Target, a DUF2384 domain-containing protein from a Hyphomicrobiales bacterium: MTAGEQTGQAARLFAHARRALGTKAEAREFMTSPHPELDGRTPIEAASTDSGTRRVEQILNSLENGLAI

Starting antibody Fv: VH: EVQLVESGPALVKPTQTLTLTCSFSGFSLDTPIIGVSWIRQPPGKALEWLALIGYDDNREYITYSSSLKTRLTISKDTSKSQVVLTMTNMDPVDTATYYCARSLFLSINSDDALDLWGRGTLVTVSS VL: QPVLTQPPSASGTPGQRVTISCSGSSSNIGKYYVSWYQQVPGTAPKLLIYGSSNRASGVPDRFSGSKSATSASLAISGLQSEDEADYYCAADDSSLGDETVFGGGTKLTVL

Backbone model:
Amino acid sequence: MTAGEQTGQAARLFAHARRALGTKAEAREFMTSPHPELDGRTPIEAASTDSGTRRVEQILNSLENGLAI
Amino acid sequence: EVQLVESGPALVKPTQTLTLTCSFSGFSLDTPIIGVSWIRQPPGKALEWLALIGYDDNREYITYSSSLKTRLTISKDTSKSQVVLTMTNMDPVDTATYYCARSLFLSINSDDALDLWGRGTLVTVSS
Amino acid sequence: QPVLTQPPSASGTPGQRVTISCSGSSSNIGKYYVSWYQQVPGTAPKLLIYGSSNRASGVPDRFSGSKSATSASLAISGLQSEDEADYYCAADDSSLGDETVFGGGTKLTVL
């Protein structure tokens, strides 16, 4: 079931989330929870498309830099 | 064919530095999902995790057993598809079979599960 | 003192169901998925369960994993003589910098 390219996108987002949030546990919670800036989708769901992946990256960049959006 | 093979000395004297090499094929360490861990098992005793190396968005991601971290160094040689573990100041209590294993270290669904293991290499520390 | 606690032994007769427990804490099993490994004597360990409840490729349906709060359990139904082995649980631990920790192992004897 795993496509390497799609798995790679989710894995990159998870790696980024771990850096931004500090632990894998917090990163998993972020990746699996509905998010208002993703129209109620989870980051995993958003990561099924390139545009959704970019939106998740922007959220994580803001968290990593200490800016709320 | 995905596989990992450990190599290194079978015998080491106390205080010497152990260097172990994990040669792997059939996968790459330049994706964030996949890493390589080292695990040891003294004869008749439990598994003990030692270290992990993987790739986290253009950098190496490394963790060490907190109890052994001052003695351990893990590195990769991407040109040879190898991971190297160095352990300083060996002691007879460090006698064990040393395994390398593939880790799903950034899989959202598995948290460092070790899905493929080498056969292990016995390292004996004696005077 | 292992961070994850397993009973040192377990036993059953062919056809029975056996469970092996793995007790941890809020910093490990309470936060992270559990994996289980089978080690037949003289061989390397083999992954049985990942993500607390998913069977690895090629693992029979009679192996199942679960977790609740800070504990995990491996169940083996329809016990067979080839199930005689050592079994280890593992999880990451946030109080130890997200390193992986193993349980002490459980030796399963099939009578």
């Amino acid at each position: 079931m795993t496509a390497g390219e799609q798995t790679g996108q989710a894995a990159r987002l998870f790696a980024h989330a771990r850096r931004a949030l500090g632990t894998k546990a917090e990163a998993r919670e972020f990746m699996t929870s509905p998010h208002p800036e993703l129209d109620g989708r989870t980051p995993i769901e958003a990561a099924s498309t390139d545009s959704g992946t970019r939106r998740v990256e922007q959220i994580l960049n803001s968290l990593e830099n200490g800016l709320a959006i | 064919e995905v596989q990992l093979v450990e190599s290194g000395p079978a015998l080491v004297k106390p205080t010497q530095t152990l260097t172990l090499t994990c040669s792997f094929s059939g996968f790459s360490l330049d994706t964030p999902i996949i890493g390589v861990s080292w695990i040891r098992q003294p004869p008749g005793k439990a598994l003990e995790w030692l270290a992990l190396i993987g790739y986290d968005d253009n950098r190496e991601y490394i963790t060490y057993s907190s109890s052994l971290k001052t003695r351990l160094t893990i590195s990769k040689d991407t040109s040879k598809s190898q991971v190297v573990l160095t352990m300083t100041n060996m002691d007879p209590v460090d006698t064990a079979t040393y395994y390398c294993a593939r880790s799903l270290f950034l899989s959202i669904n598995s948290d460092d599960a070790l899905d493929l293991w080498g056969r292990g290499t016995l390292v004996t520390v004696s005077s | 003192q292992p961070v994850l606690t397993q009973p040192p032994s377990a036993s059953g007769t062919p056809g029975q169901r056996v469970t092996i427990s793995c007790s941890g804490s809020s910093s490990n099993i309470g936060k992270y998925y559990v994996s289980w490994y089978q080690q037949v004597p003289g061989t390397a360990p083999k992954l049985l369960i990942y993500g607390s409840s998913n069977r690895a490729s090629g693992v029979p349906d009679r192996f199942s994993g679960s977790k609740s709060a800070t504990s995990a359990s491996l169940a083996i139904s329809g016990l067979q003589s080839e199930d005689e082995a050592d079994y280890y649980c593992a999880a990451d631990d946030s109080s130890l910098g997200d390193e992986t920790v193993f349980g002490g192992g459980t030796k399963l004897t099939v009578l």

The site was largely helical and rich in positive charge. Arg12, Arg18, Arg19, Lys24 and Arg28 surrounded a nonpolar patch of Ala11, Phe14, Ala15 and Ile44. The starting Fv set CDR-H3 against that patch and paired aspartates with several of the basic residues. Numbering is sequential along each chain; binder residues carry VH or VL, and unprefixed residues belong to the target. All structures and binding effects here were computed by a prediction model, and none was measured.

In round 1, predicted binding deteriorated for the VH Ser107Gly/VL Tyr32Thr/Tyr33Arg variant. VL Tyr32 had rested against Lys24 and Ala25, and VL Tyr33 against Arg28, while VH Ser107 only grazed the target. The variant could not be placed reliably. Losing both rings and putting an arginine beside Arg28 were plausible causes.

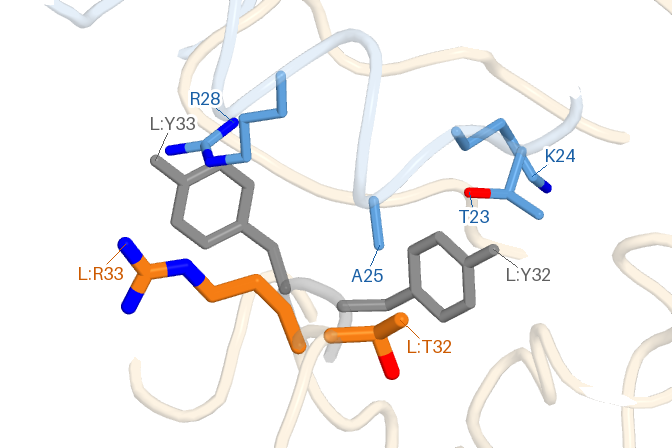
VL Tyr32Thr/Tyr33Arg near Lys24, Ala25 and Arg28, with old side chains gray, new ones orange and target residues blue. These views use one predicted model apiece and draw its polar contacts as dashes; the text follows the consensus of the predictions, so the two can differ.

Introduced in round 2, VH Tyr61Arg/VL Tyr32Trp was a predicted setback. VH Tyr61 had lain against Arg18, where another positive charge might be repelled, and tryptophan may have been too bulky for the space VL Tyr32 filled. No dependable pose emerged to test either idea.

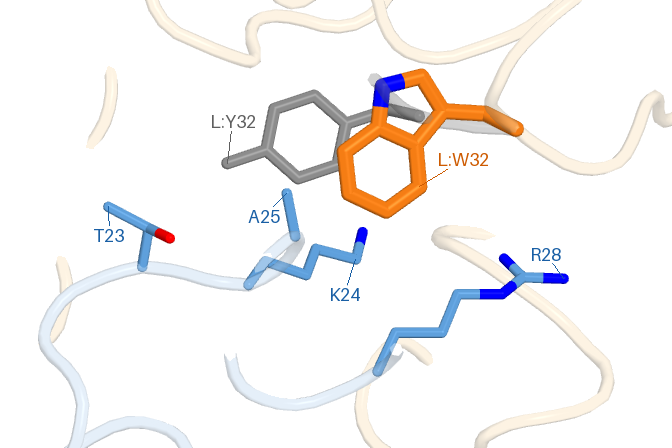
VL Tyr32Trp beside Thr23, Lys24, Ala25 and Arg28.

Carrying VH Phe105Arg/Ile108Met/VL Tyr33Trp in round 3, the Fv was expected to be a weaker binder than the running best. VH Phe105 had bonded to Lys24 through its backbone, VH Ile108 had nestled against Phe14 and Ile44, and VL Tyr33 had covered Arg28. The new arrangement was uncertain, though arginine near Lys24 seemed unfavorable.

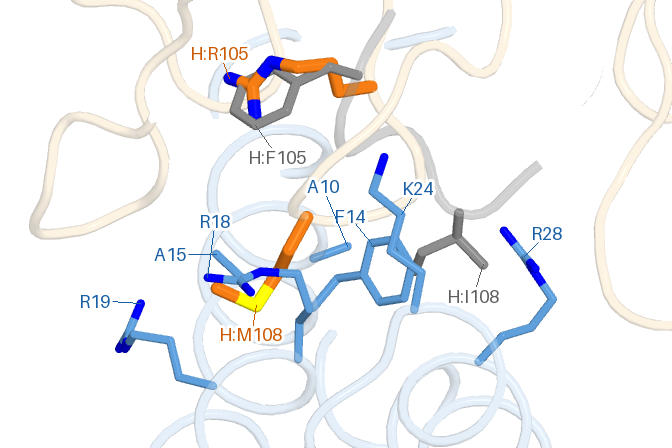
VH Phe105Arg/Ile108Met overlaid on the earlier pose, near Phe14, Lys24 and Arg28.

What VH Asp57Asn/Phe105Gln/VL Asp98Lys did in round 4 was weaken predicted binding. It removed the charge that paired VH Asp57 with Arg19 and reversed that of VL Asp98, at the edge of Thr23 and Lys24. The model found no convincing placement, perhaps because the Fv had become more positive against a positive site.

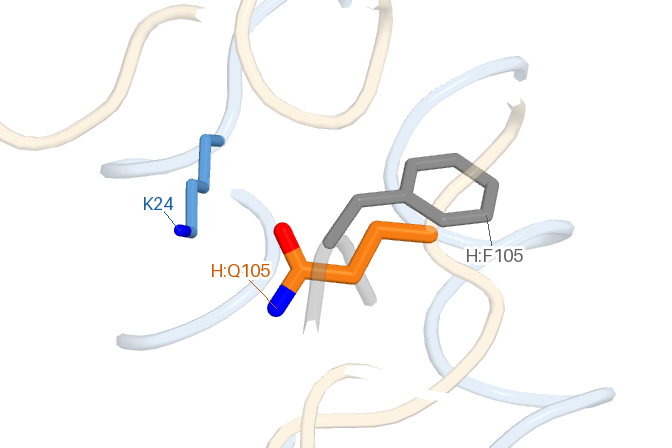
VH Phe105Gln next to Lys24.

Under VH Asp57Glu/VL Tyr33Phe/Asp92Tyr in round 5, the modelled interface became weaker. The first two edits were conservative, whereas the third removed the acid that bridged VL Asp92 to Lys24. With the pose unresolved, that loss was only a suspect.

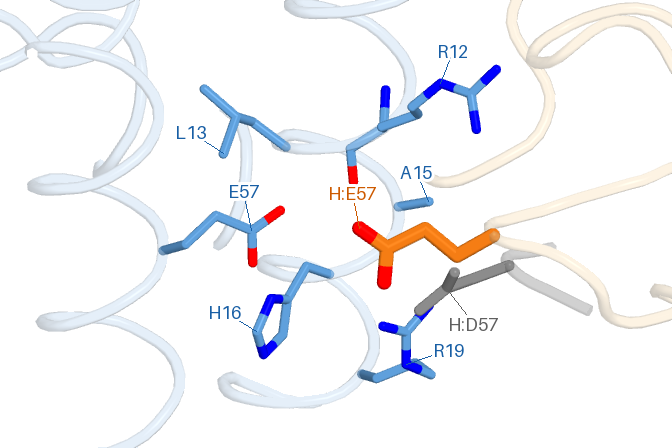
VH Asp57Glu superimposed on the earlier pose, near Arg12, His16 and Arg19.

In round 6, computed binding declined for VH Asp57Glu/Asp111Gly/VL Asp98Tyr. VH Asp111 had formed a salt bridge with Arg28, which glycine could not supply, and VL Asp98 gave up its charge near Lys24. No trustworthy complex was obtained.

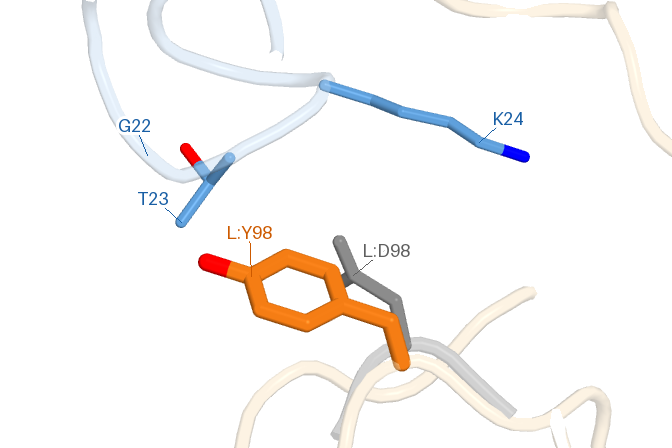
VL Asp98Tyr overlaid on the earlier pose, beside Gly22, Thr23 and Lys24.

Round 7 introduced VH Asp56Lys/Leu106Asn, an expected setback for binding. VH Asp56 had bridged Arg18 and Arg19, and VH Leu106 had covered Phe14 and Ala15. The variant had no clear binding mode. A reversed charge and a polar amide on the nonpolar patch could each have been responsible.

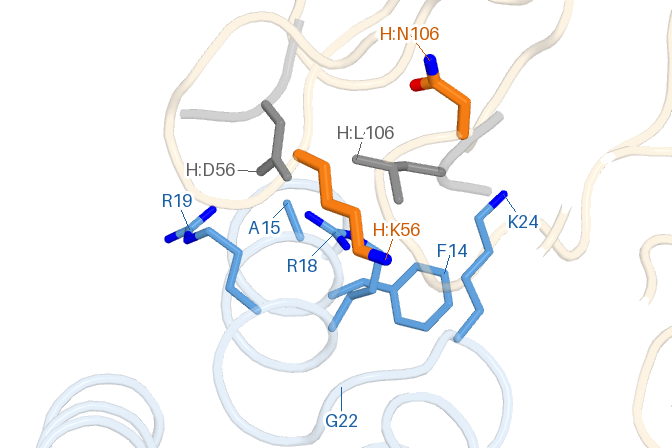
VH Asp56Lys/Leu106Asn laid onto the earlier pose, near Phe14, Ala15, Arg18 and Arg19.

With VL Lys31Gln/Tyr32Trp in round 8, the Fv was predicted to be a weaker binder than the running best. Both original residues had touched Ala25, and their replacements could not be located with confidence. Tryptophan at VL 32 had again accompanied a loss, though never as a lone edit.

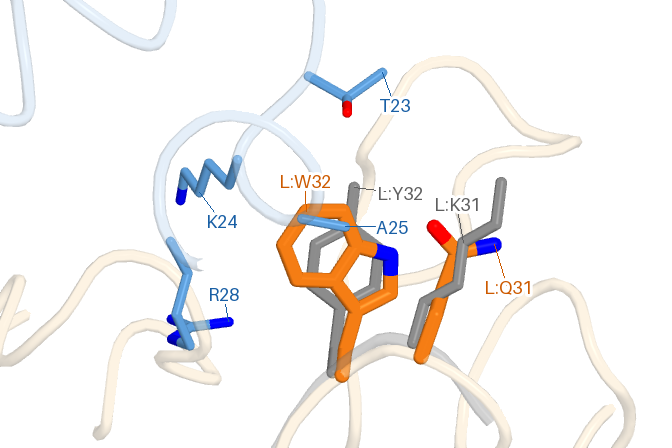
VL Lys31Gln/Tyr32Trp overlaid on the earlier pose, near Lys24 and Ala25.

In round 9, VH Tyr61Glu/Asp111Trp weakened computed binding, and the pose was again uncertain. Glutamate might have suited Arg18, but it cost the ring that had rested there, while tryptophan could not replace the salt bridge to Arg28.

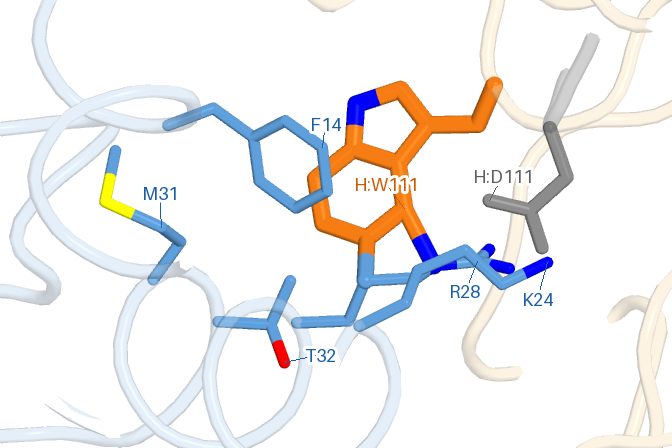
VH Asp111Trp near Phe14, Arg28, Met31 and Thr32.

Under VH Asp57Glu/VL Tyr33Ile in round 10, the predicted interface became weaker. Glutamate kept the charge that had faced Arg19, while isoleucine lacked the flat aromatic face that had met Arg28. No reliable pose showed which mattered, and the starting design remained the running best.

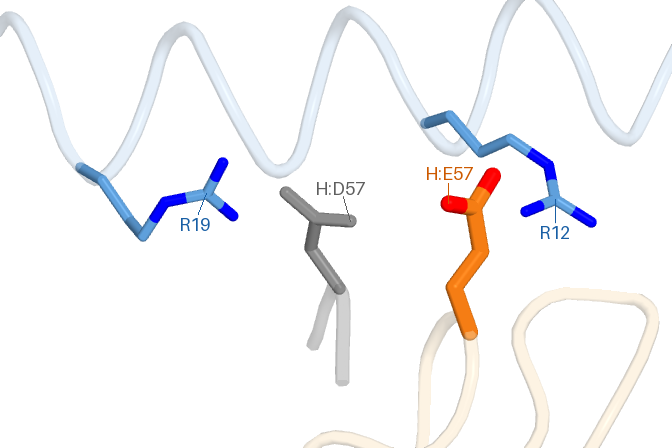
VH Asp57Glu superimposed on the earlier pose, beside Arg12 and Arg19.

In round 11, predicted binding improved greatly for VH Phe105Ile/Leu106Trp/VL Lys31Arg. Where leucine had reached Phe14 and Ala15, VH Trp106 also spanned Ala11, Arg18 and Lys24, and its backbone bonded to Gln6. VH Ile105 kept the backbone bond to Lys24, and VL Arg31 added a hydrogen bond to Thr23 while still touching Ala25.

Elsewhere, VH Tyr55 settled against Arg12 and Ala15, and VL Tyr32 bonded to the Ala25 backbone. VH Ile33 left Ala11, and VL Asp92 lost its bridge to Lys24. The broad indole suggested better coverage of the patch, although no edit was isolated. All three were carried forward.

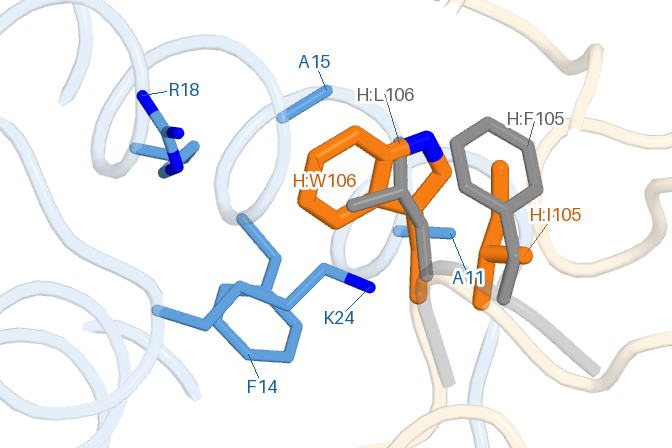
VH Phe105Ile/Leu106Trp with Ala11, Phe14, Ala15, Arg18 and Lys24.

Added to this design in round 12, VH Pro32Leu/Asp57Asn/Ser107Thr was predicted to be roughly neutral and was not kept. VH Leu32 held Ala11 and Arg12 but lost Gly8, and VH Asn57 traded the Arg19 salt bridge for contact with Arg12. VH Thr107 and VH Ser110 gained backbone bonds to Arg28, and VL Asp92 regained Lys24. VH Tyr55 lost its packing, and VL Arg31 its bond to Thr23. These shifts may have cancelled out.

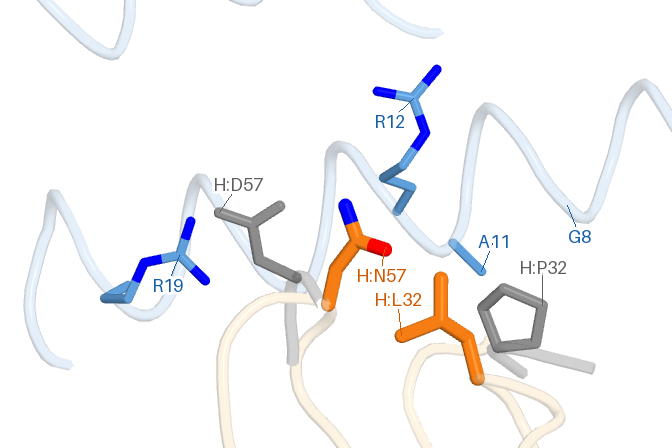
VH Pro32Leu/Asp57Asn near Gly8, Ala11, Arg12 and Arg19.

Carrying VH Asp56Arg/Leu104Met/VL Gly97Ala in round 13, the Fv was expected to be a far weaker binder than the running best. The salt bridge from VH Asp56 to Arg19 gave way to a positive charge close to Arg18. The other edited positions had little contact before or after. VH Ile105 lost its bond to Lys24, though VL Asp92 recovered its bridge. Repulsion was the likeliest explanation, consistent with lysine at VH 56 in round 7.

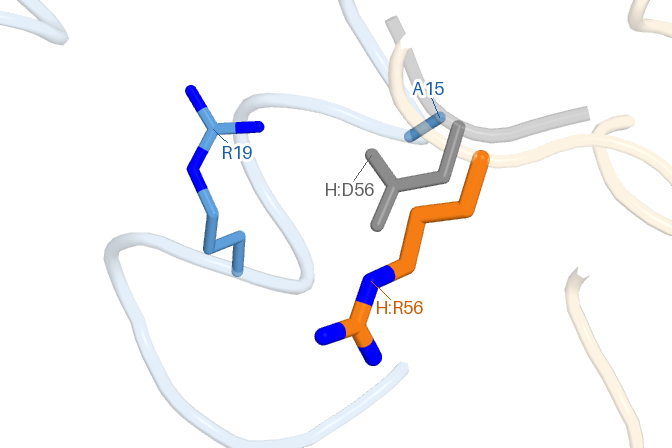
VH Asp56Arg beside Ala15 and Arg19.

What VH Asp57Glu/VL Asp98Asn did in round 14 was reduce expected binding. VH Glu57 preserved the Arg19 salt bridge. In the running best, however, VL Asp98 bridged Arg18, lay against Thr23 and Lys24, and bonded to the Lys24 backbone, whereas asparagine merely brushed Lys24. VL Tyr32 also lost its bond to Ala25. The contacts pointed toward the missing VL charge as the main cost.

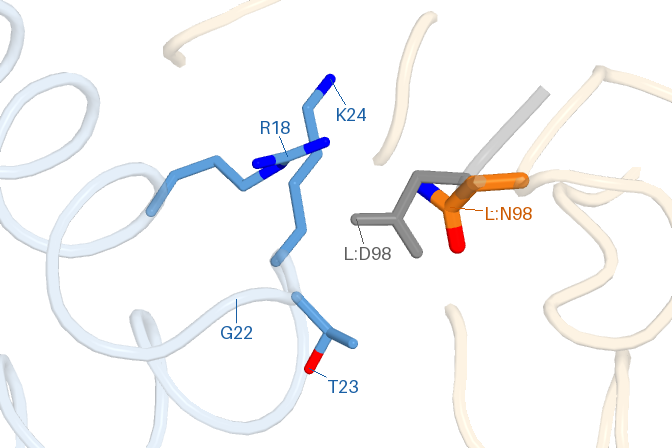
VL Asp98Asn near Arg18, Gly22, Thr23 and Lys24.

Under VH Ile33Met/Ser107Arg in round 15, the modelled interface became stronger, and both edits were kept. VH Ile33 had touched Ala3 and Gln6; the longer, flexible methionine lay along Gln6, Thr7 and Ala11. VH Arg107 turned a marginal contact into a backbone bond to Arg28, which VH Ser110 also bonded. VL Tyr32 gained a bond to the Lys24 backbone and VL Asp92 regained its bridge, while VH Ile105 and VL Arg31 lost their hydrogen bonds. Threonine had given the same Arg28 bonds without a net gain, so these alone did not explain the result.

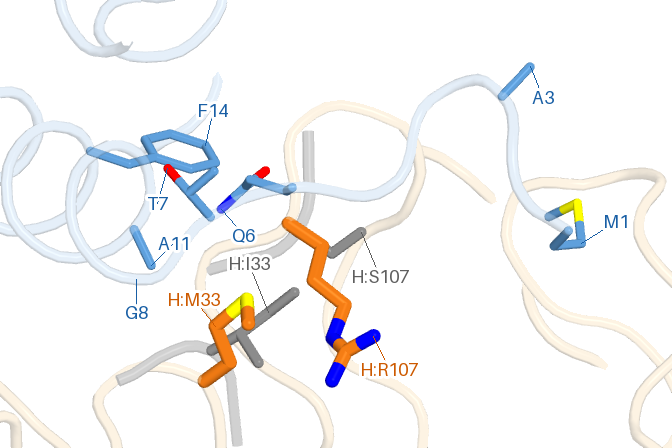
VH Ile33Met/Ser107Arg near Gln6, Thr7, Ala11 and Phe14.

The best design overall was VH Ile33Met/Phe105Ile/Leu106Trp/Ser107Arg/VL Lys31Arg, with a confidently modelled interface and far better predicted binding than the start.

Its sequence: VH: EVQLVESGPALVKPTQTLTLTCSFSGFSLDTPMIGVSWIRQPPGKALEWLALIGYDDNREYITYSSSLKTRLTISKDTSKSQVVLTMTNMDPVDTATYYCARSLIWRINSDDALDLWGRGTLVTVSS VL: QPVLTQPPSASGTPGQRVTISCSGSSSNIGRYYVSWYQQVPGTAPKLLIYGSSNRASGVPDRFSGSKSATSASLAISGLQSEDEADYYCAADDSSLGDETVFGGGTKLTVL

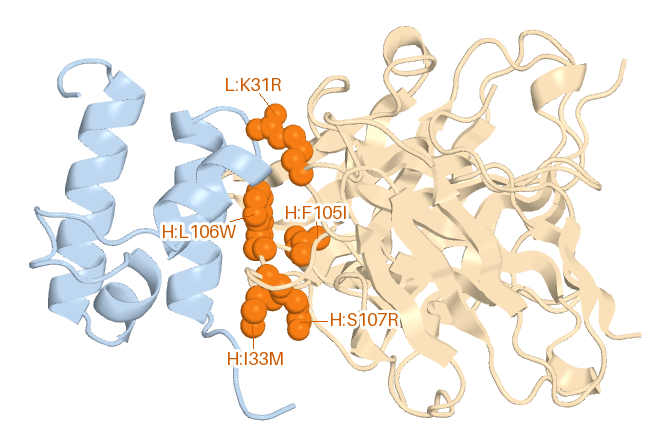
The whole final complex, with the target pale blue, the binder pale orange and side chains that differ from the start as orange spheres.

The predictions favored a nonpolar center ringed by acids. The center was a large aromatic at VH 106 over Ala11, Phe14 and Ala15, with VH Ile108 against Phe14, Met31 and Ile44, and VH Met33 alongside Gln6 and Thr7. Around it, VH Asp56 met Arg19, VL Asp98 met Arg18, VH Asp111 met Arg28, and VH Asp112 and VL Asp92 met Lys24. The acid at VH 57 appeared more negotiable. Tyrosines suited VH 61, VL 32 and VL 33, against Arg18, Lys24 and Arg28 respectively.

Because edits always came in groups, these preferences remained inferences. The predictions argued against a positive charge at VH 56, removing the acids at VL 98 or VH 111, a small polar residue at VH 106, and replacing those tyrosines. They did accommodate arginine at VH 107 and VL 31, so the cost of positive charge seemed to depend on where it pointed.